User: The target is GTA-gp10, a phage tail tube protein from Aureimonas, and the sequence I have may be just one domain of it. The binder is a 90-residue minibinder.
Target sequence: MSKQTLSAGVAITLGDEEYELKASLKAATAVSNRFGGFANALAAVAGSDLAAIQFVVRQGVPLRDISSKDLDEVVWLAGTRHLMGDVMSYVTRLANGGRDPDLEGEEAEKAEEGAEGNG
Starting binder: SDEELDKIYDLMEKFGRGVNEKARENPQAYLDEFYRELMELIDKIKDPEKRRRAREAVEKIRRKNPEAKSVFEVQAIKARILIAVKKILR
What does the site look like, and how does the starting design hold it?

Advisor: The site is mostly helical. One part runs from F38 to G47 and ends at S48 in a loop. Another runs from R81 to A95, with D102 and E109 further along. It offers a greasy surface (F38, L42, M84, M88 and several alanines), one prominent positive charge at R81, and negative charges at D102 and E109.

Two binder helices do most of the work. In helix 1, Y9 packs against R81 and M84, M12 against M84 and M88, D10 and E13 form salt bridges with R81, and E13 also hydrogen-bonds to S48. In helix 5, F72 packs on F38, A39, L42 and A95, Q75 on L42, A79 on M88, and L82 on M84 and G85, while R80 pairs with D102. The structures and the binding outcomes discussed here all come from computer models, not from experiments, so read each effect as a prediction.

User: I'll take the changes one at a time, each against the best design so far, which I'll call the baseline. Would K60R, in helix 4, make the binder better?

Advisor: Probably not; it looks unchanged in the predictions. K60 makes only slight contact with the target's E109, and R60 has no lasting contact at all. Both side chains are positively charged, so the character of this edge hardly changes. The starting design remains the baseline.

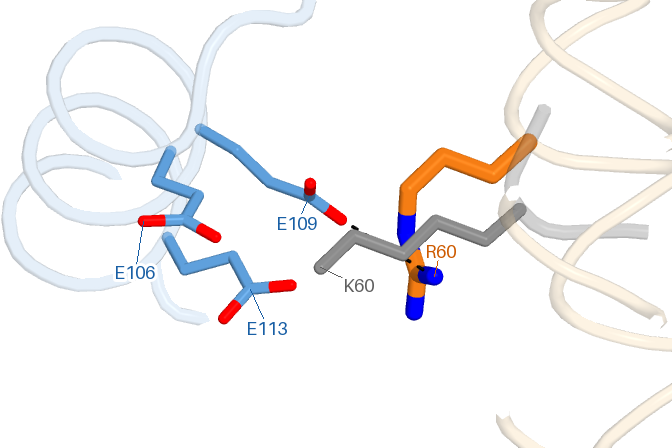
K60R near E106, E109 and E113 of the target, with the old side chain in gray, the new one in orange and the target's residues in blue. These views use one predicted model apiece and draw its polar contacts as dashes; some don't hold up in repeat predictions, and the text doesn't count them.

User: Is binding lost with E13P/A79M? That is one change in helix 1 and one in helix 5.

Advisor: Yes, binding is predicted to decline by a large margin. In the baseline, E13 hydrogen-bonds to S48, packs against it and forms a salt bridge with R81, while A79 packs on M88. The model finds no reliable placement for the variant, so its new contacts can't be read. Proline has no charge to offer R81 and tends to disrupt helices, which may be part of the problem, but the pair doesn't show how much either change contributes. Neither is kept.

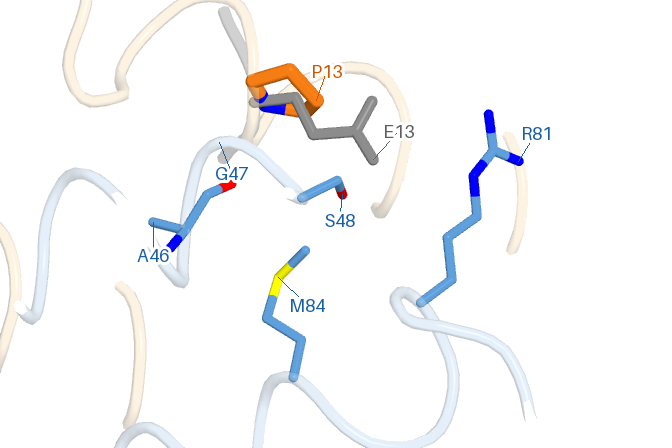
E13P beside A46, G47, S48, R81 and M84 of the target.

User: Is the E13R/L82G variant going to bind the target worse?

Advisor: Yes, much worse, according to the prediction. E13 has the same contacts with S48 and R81 as before, and L82 packs on M84 and G85. Again the model can't place the variant dependably. R13 would bring a positive charge towards the positive R81, and G82 has no side chain to cover M84, so both changes plausibly hurt. Their shares can't be separated, and the baseline is still the starting design.

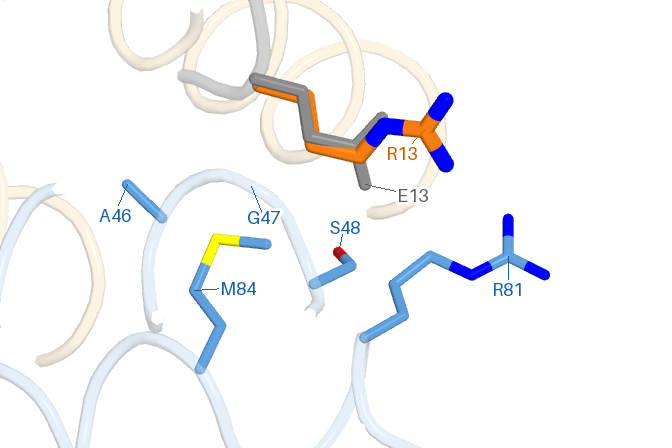
E13R beside A46, G47, S48, R81 and M84 of the target.

User: Could you advise me whether R80K, in helix 5, weakens or strengthens the grip of this binder on the target?

Advisor: Strengthens it, and by a large predicted margin. The contacts don't explain why: R80 packs on D102 and forms a salt bridge with it, and K80 does both as well. What can be said is that lysine keeps the positive charge that suits the negative D102. R80K is carried forward, so the baseline now has K80.

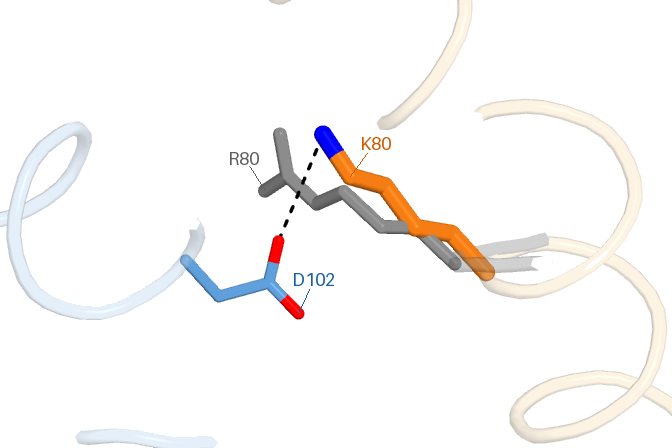
R80K beside D102 of the target.

User: Does the R63Y variant, changed in helix 4, bind the target less well than the baseline?

Advisor: Yes, less well, by prediction. Neither R63 nor Y63 has a lasting contact with the target, so the interface offers no explanation. The change does remove a positive charge from a helix whose nearest target neighbor here is the negative E109, but linking that to the result would be a guess. R63 stays.

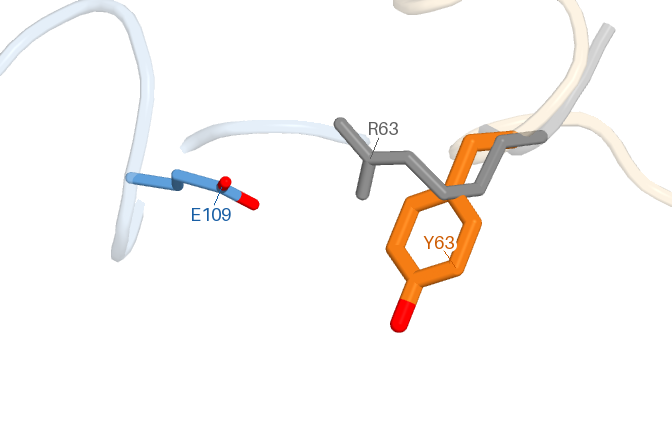
R63Y near E109 of the target.

User: How does K60R/A79L affect this binder compared with the baseline? The first change is in helix 4, the second in helix 5.

Advisor: It probably outperforms the baseline, with a large predicted gain. Position 60 has no lasting contact before or after. At position 79, the small alanine packs only on M88, whereas L79 packs on G85, M88 and S89. Elsewhere, R17 now packs on G47, Q75 reaches A43, and the backbone of D6 hydrogen-bonds to R81. In exchange, I83 no longer packs on G85, and K86 loses its hydrogen bond to the backbone of H82.

The larger greasy side chain probably covers more of this nonpolar patch. K60R alone looked neutral earlier, which points towards A79L, but that test came before K80 was in place, and A79L hasn't been tried by itself. Both changes are carried forward, so the baseline now has R60, L79 and K80.

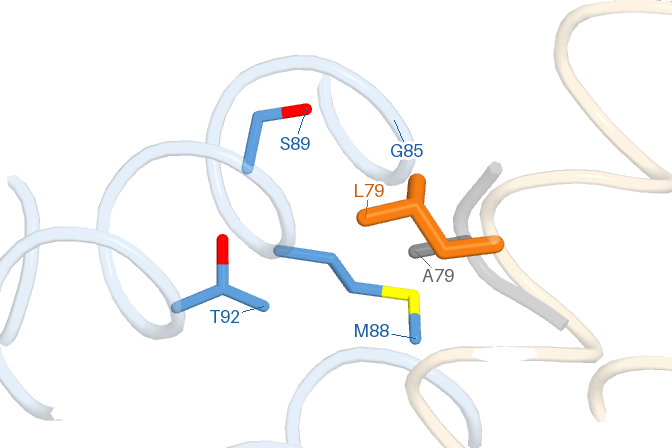
A79L beside G85, M88, S89 and T92 of the target.

User: Would D6V, near the start of helix 1, make the binder better?

Advisor: Probably not; the prediction looks unchanged. D6 forms a salt bridge with R81, and its backbone also hydrogen-bonds to that residue. V6, which has no charge, only grazes R81. Losing both interactions at no predicted cost suggests they are dispensable, perhaps because D10 and E13 also pair with R81. D6 stays in the baseline.

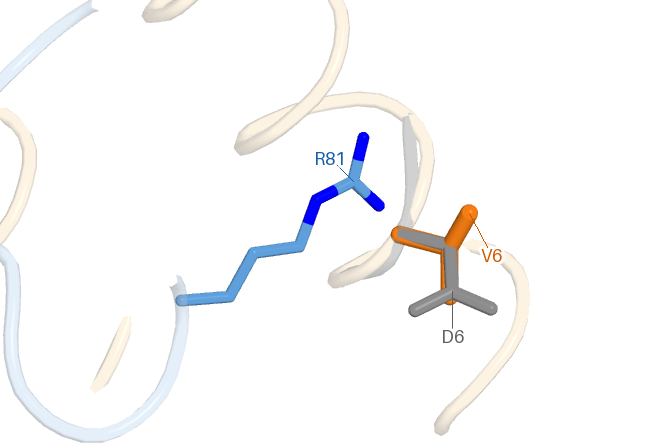
D6V beside R81 of the target.

User: Is binding lost with G16Y/R17N, two neighboring changes in helix 1?

Advisor: Yes, binding is predicted to decline. G16 lies lightly against A43, A46 and G47, and R17 packs on G47 and hydrogen-bonds to its backbone. In the variant, Y16 gains packing on A46 and G47, but N17 has only a faint contact with A43. The shorter asparagine probably can't replace what the arginine did, and the added tyrosine contact doesn't make up the difference. Because the changes came together, the blame can't be assigned to one of them. The baseline keeps G16 and R17.

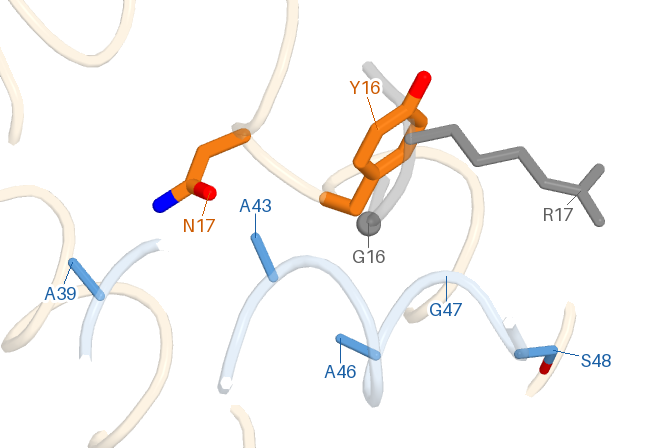
G16Y and R17N beside A39, A43, A46, G47 and S48 of the target.

User: Is the D6H variant going to bind the target worse?

Advisor: No, about equally, as far as the model can tell. D6 starts with its salt bridge and backbone hydrogen bond to R81; H6 replaces them with a hydrogen bond to the same residue. As with valine here, losing the negative charge has no visible cost, so position 6 appears tolerant. The baseline doesn't change.

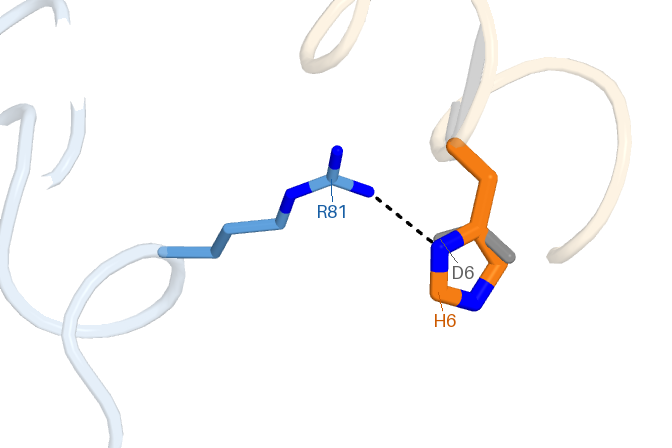
D6H beside R81 of the target, with the old binder laid onto the new pose.

User: Could you tell me whether E13D/L79M weakens or strengthens the grip of this binder on the target?

Advisor: Weakens it, with a large predicted loss. In the baseline, E13 packs on G47 and S48, hydrogen-bonds to S48 and forms a salt bridge with R81, while L79 packs on G85, M88 and S89. The variant has no trustworthy placement, so its contacts can't be compared. D13 keeps the negative charge but is shorter, which may limit its reach. M79 is still greasy, and its part in the loss is unclear. Both changes are dropped.

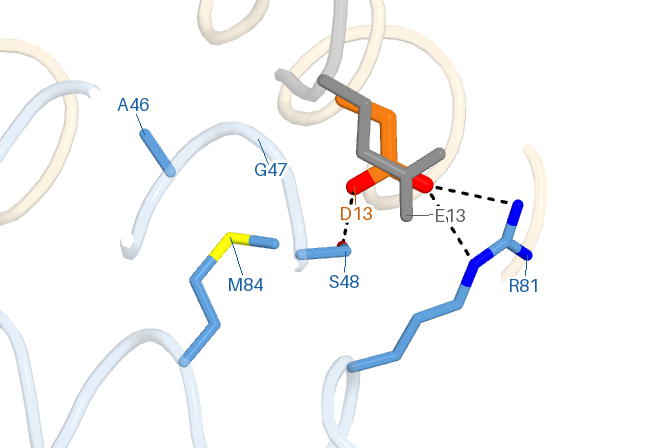
E13D beside A46, G47, S48, R81 and M84 of the target.

User: Does the Y9E variant, with its change in helix 1, bind the target less well than the baseline?

Advisor: Yes, far less well in the prediction. Y9 packs on R81 and M84, and its side chain hydrogen-bonds to the backbone of R81. E9 still packs on R81 but loses the other two interactions. Around it, the D6 salt bridge with R81 disappears, as do E13's packing on G47 and R17's hydrogen bond to the G47 backbone; E13 now packs on M84 instead. A negative charge opposite R81 might sound attractive, but it probably can't replace an aromatic ring that also covers the greasy M84. Y9 stays.

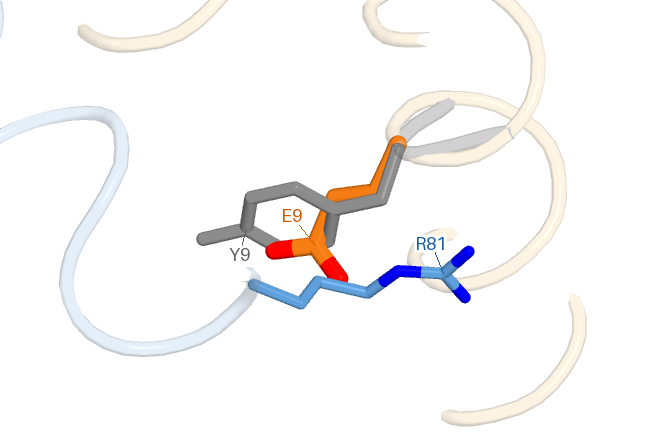
Y9E beside R81 of the target, with the old binder laid onto the new pose.

User: How does K64Y, in helix 4, affect this binder compared with the baseline?

Advisor: It probably matches the baseline. K64 has only a weak contact with E109, and Y64 has none that lasts. D6's backbone hydrogen bond to R81 is also lost, again without a predicted penalty. With so little contact at position 64 to begin with, there is probably little to lose. The baseline keeps K64.

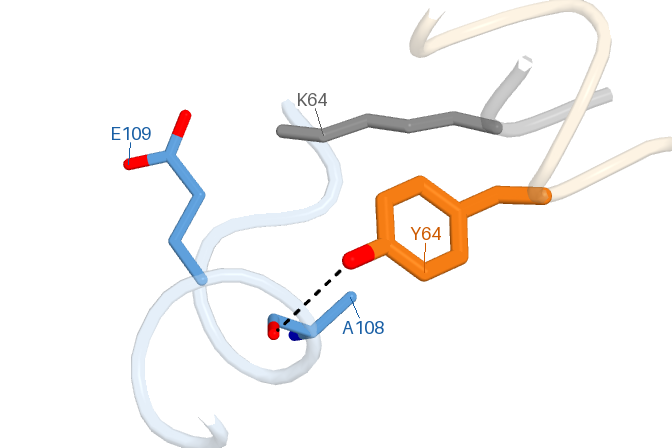
K64Y near A108 and E109 of the target.

User: Would K80H make the binder better?

Advisor: Probably not; it looks unchanged in the predictions. In the current baseline, K80 makes only light contact with D102. H80 packs on D102 and hydrogen-bonds to it, yet this apparent improvement brings no predicted gain. Contact at this exposed negative residue therefore seems a poor guide to the outcome. K80 is retained.

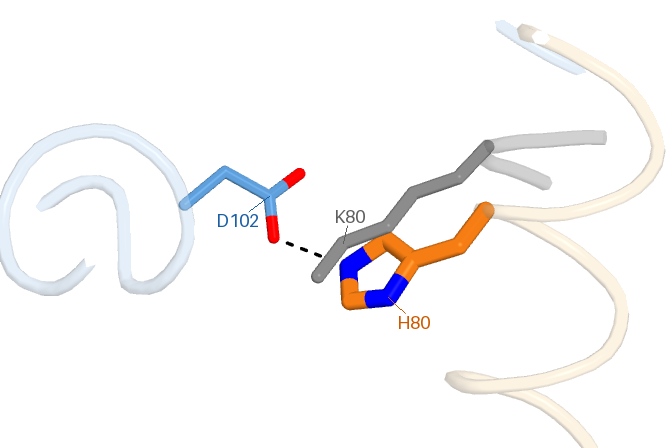
K80H beside D102 of the target.

User: Is binding lost with R90Q, at the binder's last residue?

Advisor: No, it's predicted to be preserved. Neither R90 nor Q90 holds any lasting contact with the target, so removing this positive charge probably matters little. The D6 backbone hydrogen bond to R81 drops out here too, with no visible effect. R90 remains in the baseline.

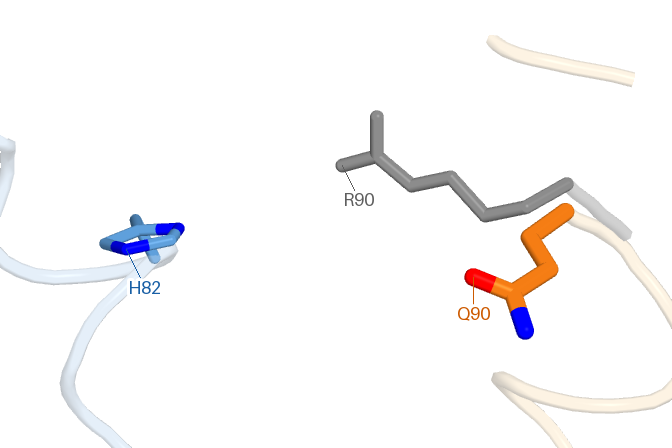
R90Q near H82 of the target.

User: Is the E13G variant going to bind the target worse?

Advisor: Yes, much worse, by prediction. This variant tests position 13 alone. E13 packs on G47 and S48, hydrogen-bonds to S48 and forms a salt bridge with R81; G13 merely brushes A46 and G47. D6's backbone hydrogen bond to R81 goes as well, though other variants lose that without harm. The likely reason is that glycine has no side chain to supply the charge or the packing. E13 stays.

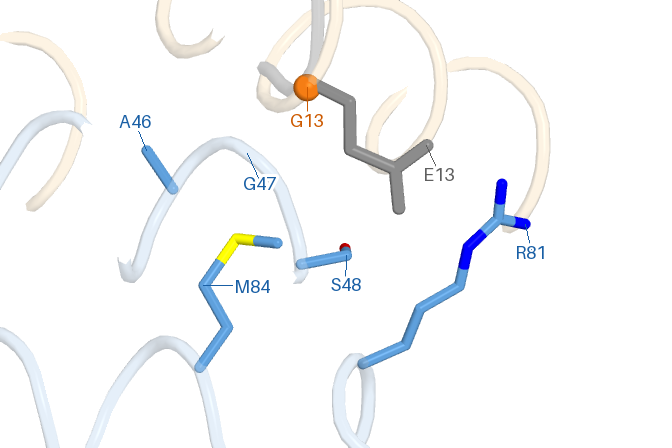
E13G beside A46, G47, S48, R81 and M84 of the target.

User: Could you advise whether E13D/V71E, in helices 1 and 5, weakens or strengthens the binder's grip?

Advisor: Weakens it, again by a large predicted margin. This time the contacts can be read. D13 still packs on G47, but the hydrogen bond to S48 and the salt bridge with R81 are gone, although aspartate carries the same charge as glutamate. Its shorter side chain may be the reason. V71 touches A39 only lightly, and E71 does little more, brushing A39 and N40. V71E adds a charge near a nonpolar patch and could contribute, so the loss can't be pinned on D13 alone. The baseline stays as it was.

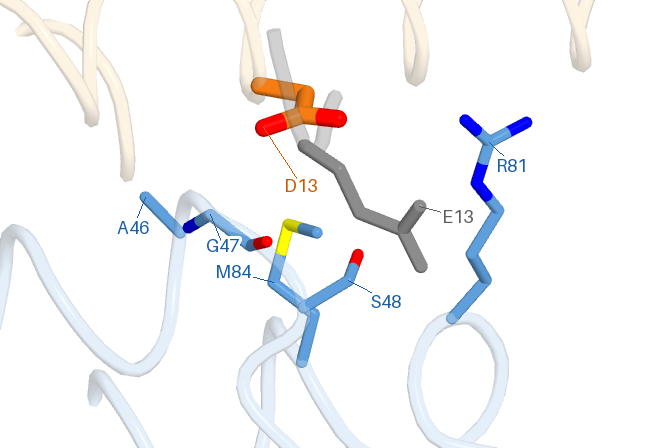
E13D beside A46, G47, S48, R81 and M84 of the target.

User: Does the L79Y variant bind the target less well than the baseline?

Advisor: Yes, far less well, the model predicts. L79 packs on G85, M88 and S89. Y79 still packs on M88 and S89, and adds packing and a hydrogen bond with T92, but it loses G85. In helix 1, M12 no longer packs on M88, E13 no longer packs on G47, and the D6 backbone hydrogen bond to R81 is missing. The bulkier tyrosine probably gains its new contacts at the expense of others nearby. L79 is kept.

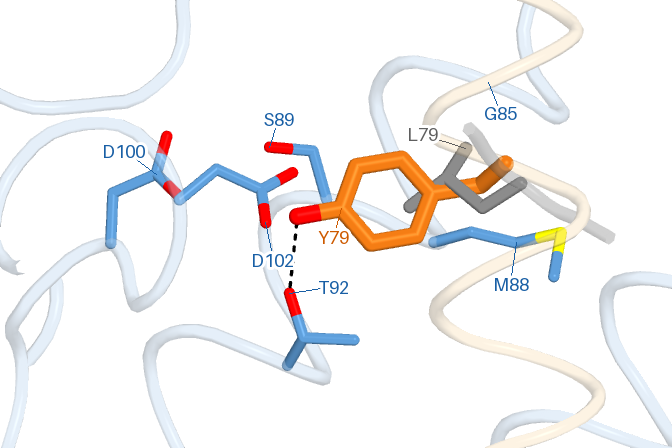
L79Y beside G85, M88, S89, T92, D100 and D102 of the target.

User: How does D6N/R24F, in helices 1 and 2, affect this binder compared with the baseline?

Advisor: It probably matches the baseline. D6 gives up its salt bridge and backbone hydrogen bond, leaving N6 with a slight touch on R81. R24 and F24 both just brush N40, and V71 gains packing on A39. Position 6 again seems to tolerate losing its charge, though with two changes made together, a small gain from one could hide a small loss from the other. Neither is adopted.

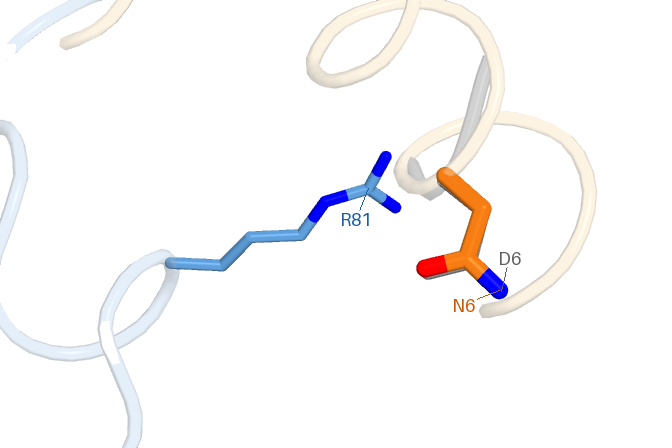
D6N beside R81 of the target.

User: Would F72I, in helix 5, make the binder better?

Advisor: Probably not; it looks worse in the predictions. F72 packs on F38, A39, L42, T92 and A95, while I72 keeps only A39 and L42. R24 gains a hydrogen bond to N40 and V71 packs on A39, but Q75 stops packing on A43. Isoleucine is greasy too, but it is smaller and lacks the aromatic ring, so it probably fills less of this pocket. F72 stays.

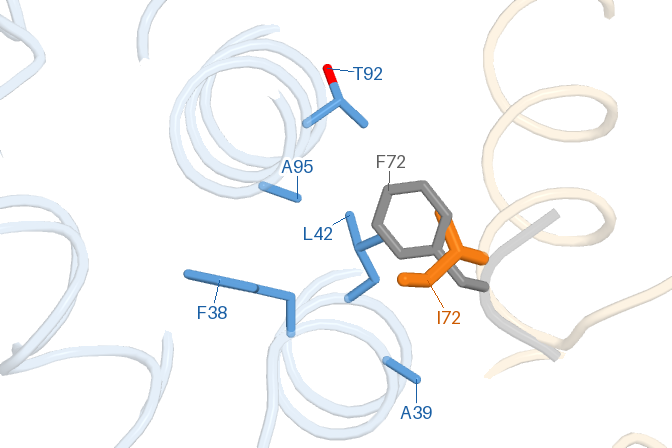
F72I beside F38, A39, L42, T92 and A95 of the target.

User: Which design comes out best overall?

Advisor: The best is the starting design with K60R, A79L and R80K, predicted to be far better than the start. Its modelled interface is confident, though whether it really binds is unknown.
Final binder: SDEELDKIYDLMEKFGRGVNEKARENPQAYLDEFYRELMELIDKIKDPEKRRRAREAVERIRRKNPEAKSVFEVQAIKLKILIAVKKILR

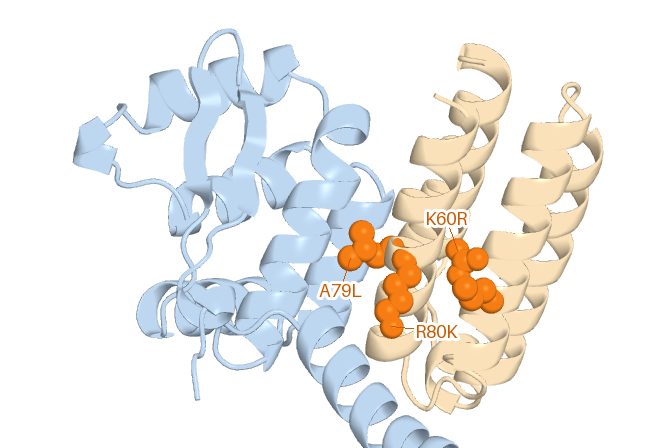
The whole final complex, with the target in pale blue, the binder in pale orange, and the side chains that differ from the start (R60, L79 and K80) as orange spheres.

User: So what does this target want from a binder?

Advisor: The predictions favor two helices with different jobs. Helix 1 should address R81 and the stretch around G47 and S48. Position 13 wants glutamate: every variant that replaces it does far worse, and glycine shows this without a second change. Aspartate appears only in pairs, so similar charge may not be enough, but that isn't settled. Position 9 wants an aromatic side chain that can cover M84 as well as meet R81; glutamate fails there. R17 is worth keeping for its contacts with G47, though it was changed only together with G16.

Helix 5 should cover the greasy surface. Position 72 favors a large aromatic side chain reaching F38, L42 and A95, and isoleucine falls short. Position 79 favors leucine against G85, M88 and S89: alanine appears too small, though its replacement came with K60R, and tyrosine is much worse. Methionine there remains unresolved, as does glycine at 82, because each was paired with a change at E13. Lysine at position 80 is predicted to be much better than arginine for reasons the contacts don't reveal, and histidine does about as well as lysine.

Position 6 is more forgiving, and the tested changes at 60, 64 and 90 matter little. Lack of contact doesn't guarantee freedom, though, since R63Y is predicted to hurt without touching the target. Above all, avoid disturbing E13 or Y9, placing a positive charge opposite R81, or trading a well-fitted greasy side chain for one that merely adds a hydrogen bond.